# Designing a minibinder for a Streptomyces anti-sigma factor antagonist

The target is an anti-sigma factor antagonist from Streptomyces, or possibly one domain of it.

Target sequence: MFSNCHDQPAGPPHCDDCPGNRPTTGSAVRPFCIHVTRLRGGRVVLAVTGAVDWATAGALRTTALEEIAAGARKLVLDFSFLSFWDSSGMGAVASAYRSATQVGASVALAGLSPTLAKAYRLTGMDTVVPLHRDVRTALTA

Starting binder sequence: SSSSRSPRYISYSDLEELAKAMGEESLREIRAMAVNMIVRGESLETILEEVEKELRKRGVTDPRIIRIMLRIVMALYYMFNPEKAQ

All structures and binding outcomes here are computed predictions, and none is measured in an experiment.

## The binder's helices and flanking loops

Round 1. What happens with Y12I in the binder's first helix and F80L in its fourth?

Result: The variant is a poorer predicted binder than the start. Ile12 loses the tyrosine's contact with target Ala119. Leu80 keeps target Ala94 and Met125 and adds a backbone hydrogen bond to Arg98, but no longer reaches Tyr97 or Val128. The smaller side chains may cover too little surface, though either substitution could be responsible.

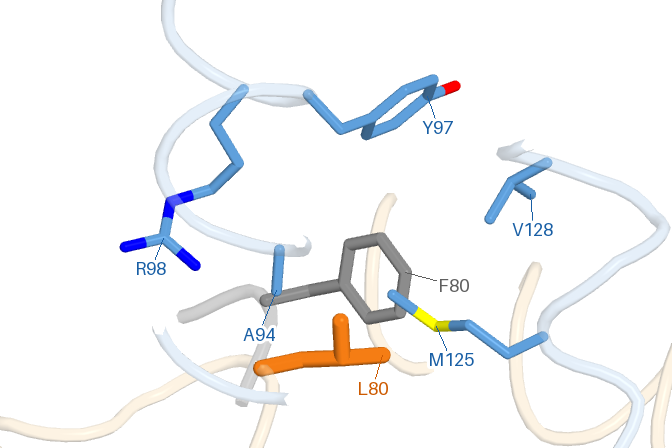
F80L beside target Ala94, Tyr97, Met125 and Val128, with the old side chain gray, the new one orange and target residues blue. In every panel, a dashed line is a polar contact in that particular model; the description keeps to bonds found in a majority of the models.

Round 2. How does the starting binder respond to L27F in its second helix and E83K in its tail?

Result: Predicted affinity is lower, and the binder cannot be placed reliably. Leu27 originally grazes target Leu122, while Glu83 forms a salt bridge with target Arg98. A lysine could repel that arginine, or the bulky phenylalanine could fit poorly.

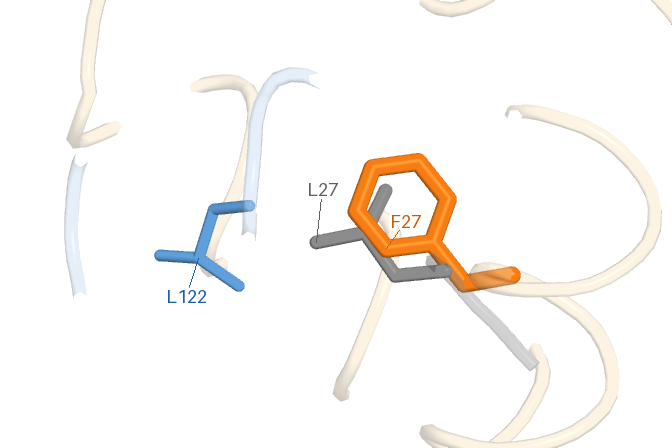
L27F beside target Leu122.

Round 3. What about Y9K in the binder's opening loop with L15W in its first helix?

Result: This pair scores below the start. Lys9 loses a faint contact with target Ser87. Where Leu15 rests against target Leu122, Trp15 hydrogen-bonds to its backbone. The binder shifts, perhaps to accommodate the large ring, and its Leu76 leaves target Met125.

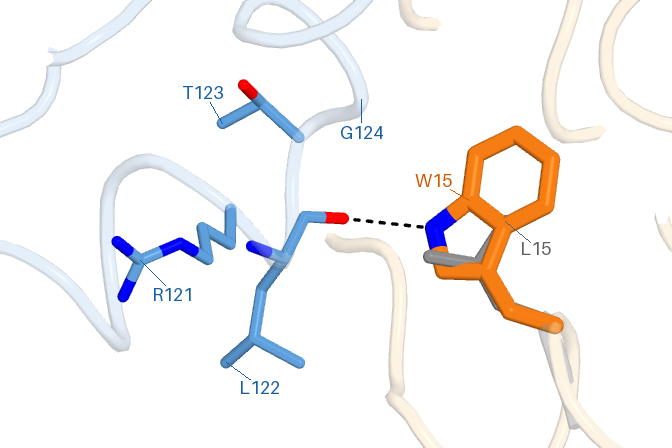
L15W near target Arg121 through Gly124, with the old binder laid onto the new pose.

Round 4. What does one extra carbon do, with V39L in the second helix?

Result: It is expected to reduce affinity. Leu39 meets target Tyr97 and Val128 just as valine does, but binder Leu76 loses target Met125. The longer side chain may disturb nearby packing.

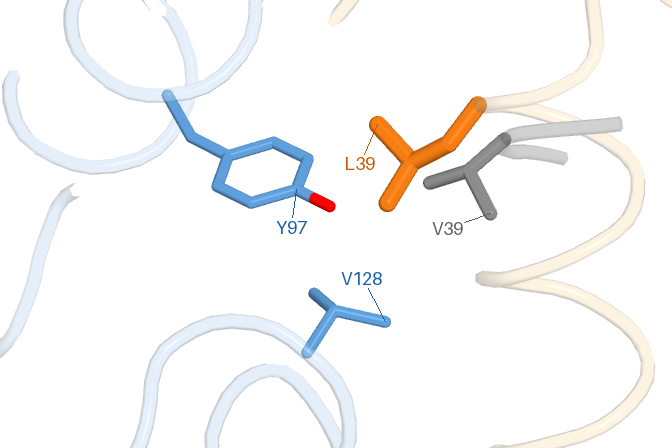
V39L beside target Tyr97 and Val128.

Round 5. How do E24K in the second helix and E83Q in the tail fare together?

Result: The variant is predicted to bind far worse, with no dependable placement, so the start remains the best design so far. There, Glu24 lies at the edge of target Lys118 and Glu83 pairs with target Arg98. Removing both acids and adding a lysine probably suits these positive residues poorly.

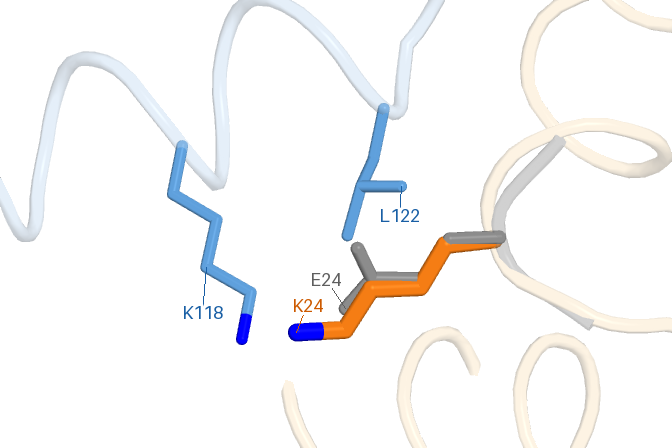
E24K near target Lys118 and Leu122, with the variant laid onto the earlier design's pose.

## Around target Arg121, Leu122 and Thr123

Round 6. What follows from R8A in the binder's opening loop and L27V in its second helix?

Result: The pair is expected to enhance affinity, and both substitutions carry forward. Position 8 still only brushes target Ser87, but Val27 now settles against target Leu122, and binder Arg28 gains contact with Arg121 and Leu122. The compact valine may let the helix sit closer, though its effect cannot be separated from that of R8A.

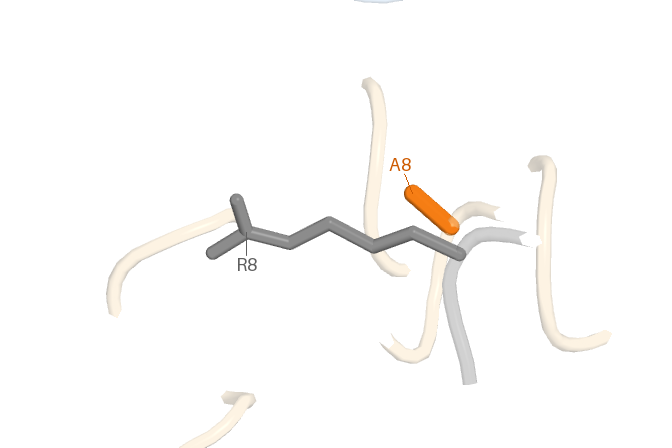
R8A, with no target residue close enough to be drawn.

Round 7. What does reversing a charge on the second helix, R31E, do to this design?

Result: Predicted affinity is far higher, making this the best design so far. Both side chains lie against target Thr123, so contacts do not explain the gain. One possibility is that removing a positive charge eases repulsion from target Lys118 and Arg121.

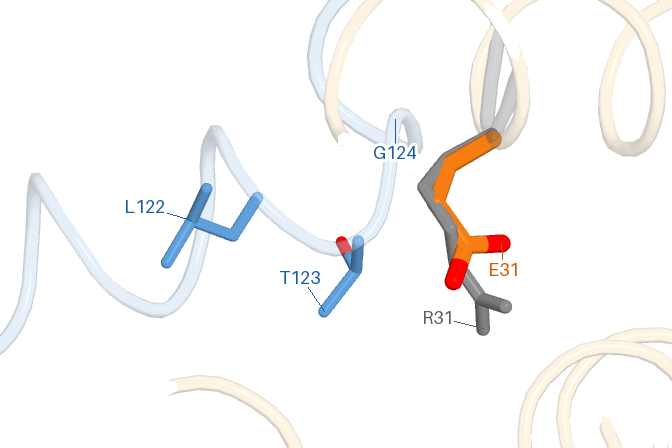
R31E beside target Leu122, Thr123 and Gly124.

Round 8. What if the same helix takes two neutral polar residues, through R28S and E31N?

Result: The variant is a better predicted binder, and both substitutions are kept. Ser28 trades the arginine's packing for a hydrogen bond to the backbone of target Arg121. Asn31 stays against target Thr123 and bonds to the backbone of Leu122. Together, these bonds may outweigh the lost packing, which includes that of binder Leu15 on Thr123.

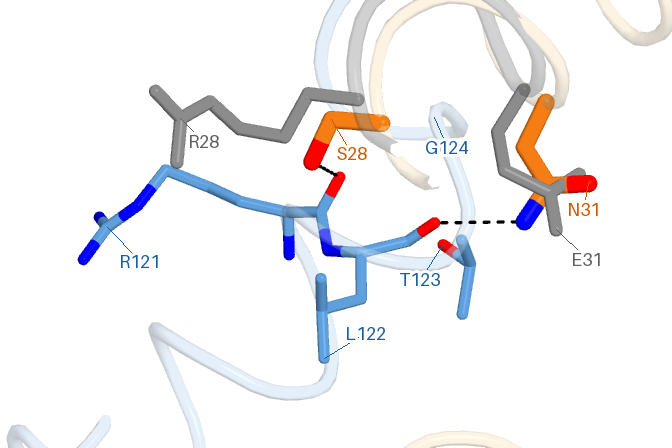
E31N and R28S beside target Arg121 through Gly124.

## The fourth helix and other contact sites

Round 9. How does the binder take N31P in its second helix with F80Y in its fourth?

Result: It scores far below the best design so far. Pro31 keeps target Thr123 but loses the bond to Leu122, and binder Ser28 loses its bond too. Phe80 nestles among target Ala94, Tyr97, Met125 and Val128, whereas Tyr80 only skims that patch. Proline may distort the helix, and the tyrosine hydroxyl may be costly to bury.

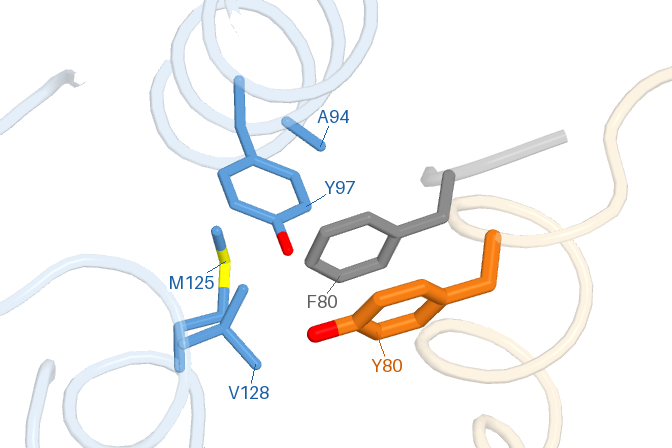
F80Y beside target Ala94, Tyr97, Met125 and Val128.

Round 10. What about a larger ring at that position, F80W alone?

Result: Predicted affinity is about the same, and Phe80 stays. Trp80 retains the phenylalanine's contacts and also leans on target Arg98. The patch appears to accept a larger ring without rewarding it.

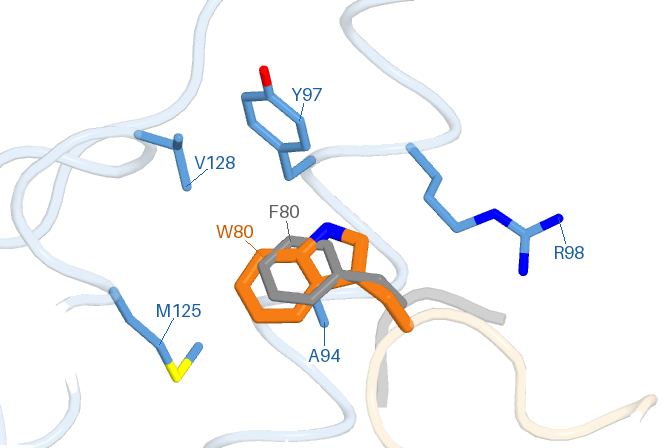
F80W among target Ala94, Tyr97, Arg98, Met125 and Val128.

## Around target Ser87 and Met90

Round 11. Does removing a hydroxyl from the binder's opening loop, with Y9F, matter?

Result: Predicted binding is essentially unchanged, and Tyr9 remains. Either ring makes only glancing contact with target Ser87, so the hydroxyl probably contributes little.

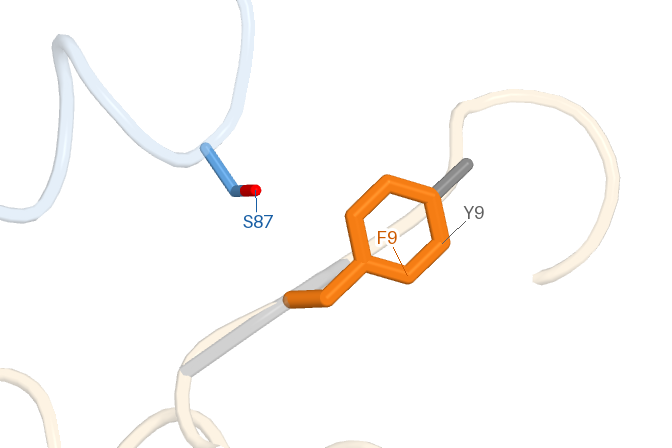
Y9F beside target Ser87.

Round 12. What does a branched side chain do in the fourth helix, with M79I?

Result: It scores about level with the best design so far and is not adopted. Met79 lies across target Ser87, Met90 and Gly91, while Ile79 meets Met90 and Met125. Binder Ala8 gains a backbone hydrogen bond to Ser87, and binder Tyr12 reaches target Leu116. The exchange seems an even one.

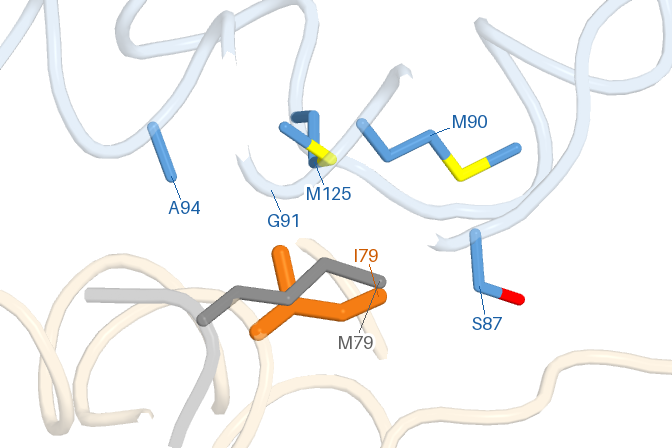
M79I near target Ser87, Met90, Gly91 and Met125.

Round 13. And if M79I comes with S3G, near the binder's N-terminus?

Result: Predicted affinity again hardly moves, and neither is kept. Ile79 makes the same exchange of contacts. Position 3 has no lasting hold on the target as serine or glycine, which may be why it adds nothing.

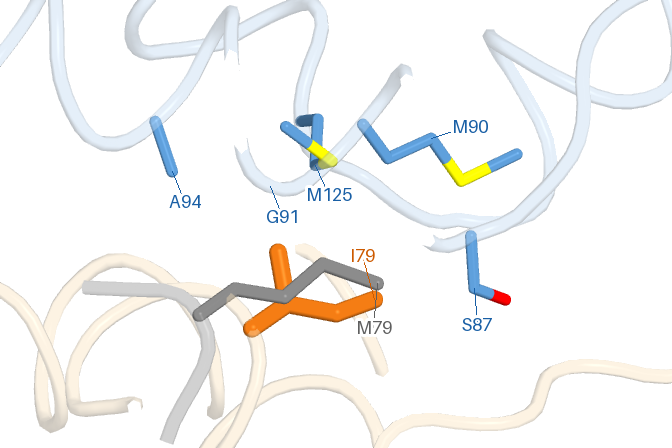
M79I with target Ser87, Met90, Gly91, Ala94 and Met125.

## Along the first, second and fourth helices

Round 14. What comes of A8E in the binder's opening loop and E24S in its second helix?

Result: The variant is predicted to bind about as well and is set aside. Glu8, like alanine, scarcely reaches target Ser87. Ser24 gives up the glutamate's salt bridge with target Lys118 and most of its contact with Lys118 and Leu122. That bridge seems dispensable, unless A8E compensates.

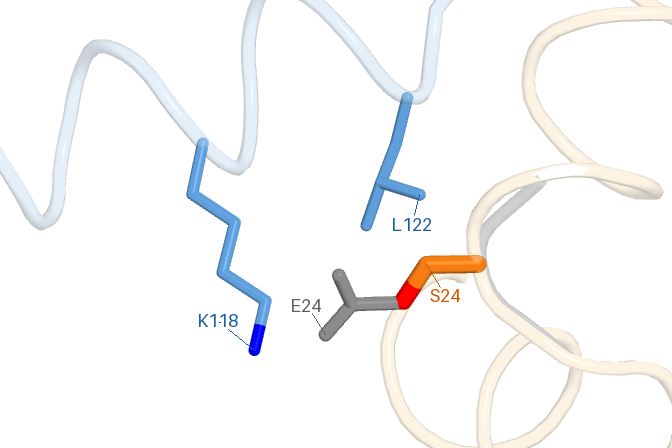
E24S beside target Lys118 and Leu122.

Round 15. How does a shorter side chain in the fourth helix, M79V, compare?

Result: It is a comparable predicted binder, so Met79 stays. Like isoleucine, Val79 touches target Met90 and Met125, suggesting that several nonpolar shapes serve here.

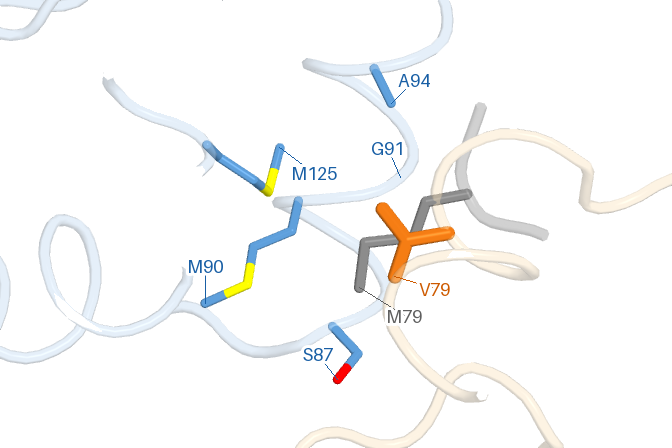
M79V near target Ser87, Met90, Gly91 and Met125.

Round 16. What happens when the first helix loses a hydroxyl through Y12F?

Result: Predicted affinity holds roughly steady, and Tyr12 is retained. Phe12 cannot make the tyrosine's hydrogen bond to the backbone of target Trp85. It keeps target Ala119 and adds packing against Trp85, Asp86 and Met90, which may repay the loss.

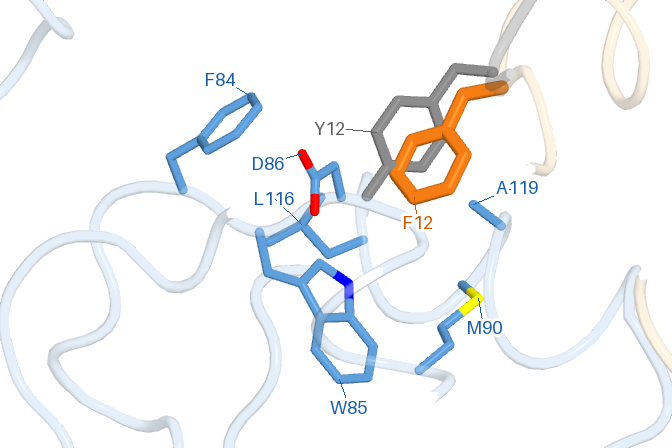
Y12F among target Trp85, Asp86, Met90 and Ala119.

Round 17. What do E24R and V35H, both on the second helix, do together?

Result: The variant is a far poorer predicted binder, and its position on the target is uncertain. Arg24 replaces the acidic partner of target Lys118 with a like charge. His35 puts a larger, polar ring where valine fits against target Gly124, Met125 and Val128. Either substitution could disrupt the interface.

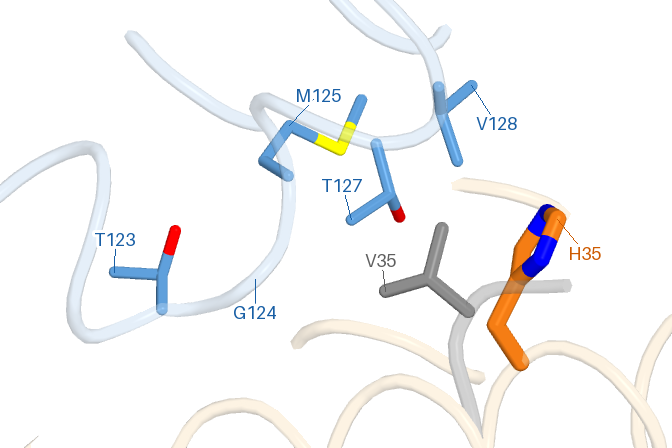
V35H near target Gly124, Met125, Thr127 and Val128.

## The whole interface

The best design overall comes from round 8. It carries R8A, L27V, R28S and R31N relative to the start and is predicted to bind far better, with a confidently modelled interface.

Final binder sequence: SSSSRSPAYISYSDLEELAKAMGEESVSEINAMAVNMIVRGESLETILEEVEKELRKRGVTDPRIIRIMLRIVMALYYMFNPEKAQ

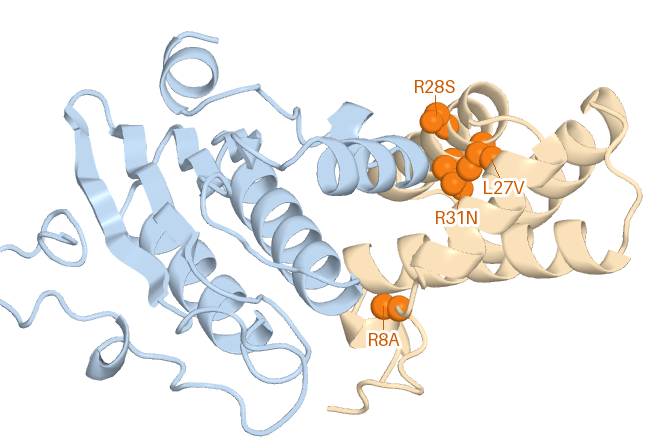
The final complex, with the target pale blue, the binder pale orange and side chains that differ from the start as orange spheres.

The predictions favor nonpolar binder residues over the target's Met90, Ala94, Tyr97, Met125 and Val128. These are Val35, Val39, Leu76, methionine, isoleucine or valine at 79, and phenylalanine or tryptophan at 80. Binder Leu15 and Val27 cover target Leu122, and tyrosine or phenylalanine at 12 covers target Ala119.

Beside target Arg121 through Thr123, they favor small, neutral hydrogen-bonding side chains, Ser28 with Asn31, and replacing binder Arg31 gives the clearest single gain. Binder Asn36 adds a hydrogen bond to target Thr127. Glu83 appears worth keeping opposite target Arg98, although no round changes it alone.

The predictions argue against arginine at binder position 31 and leucine at 39. With less certainty, because each comes paired with another substitution, they also disfavor a positive charge at 24, bulky rings at 15, 27 and 35, proline at 31, isoleucine at 12, and leucine or tyrosine at 80.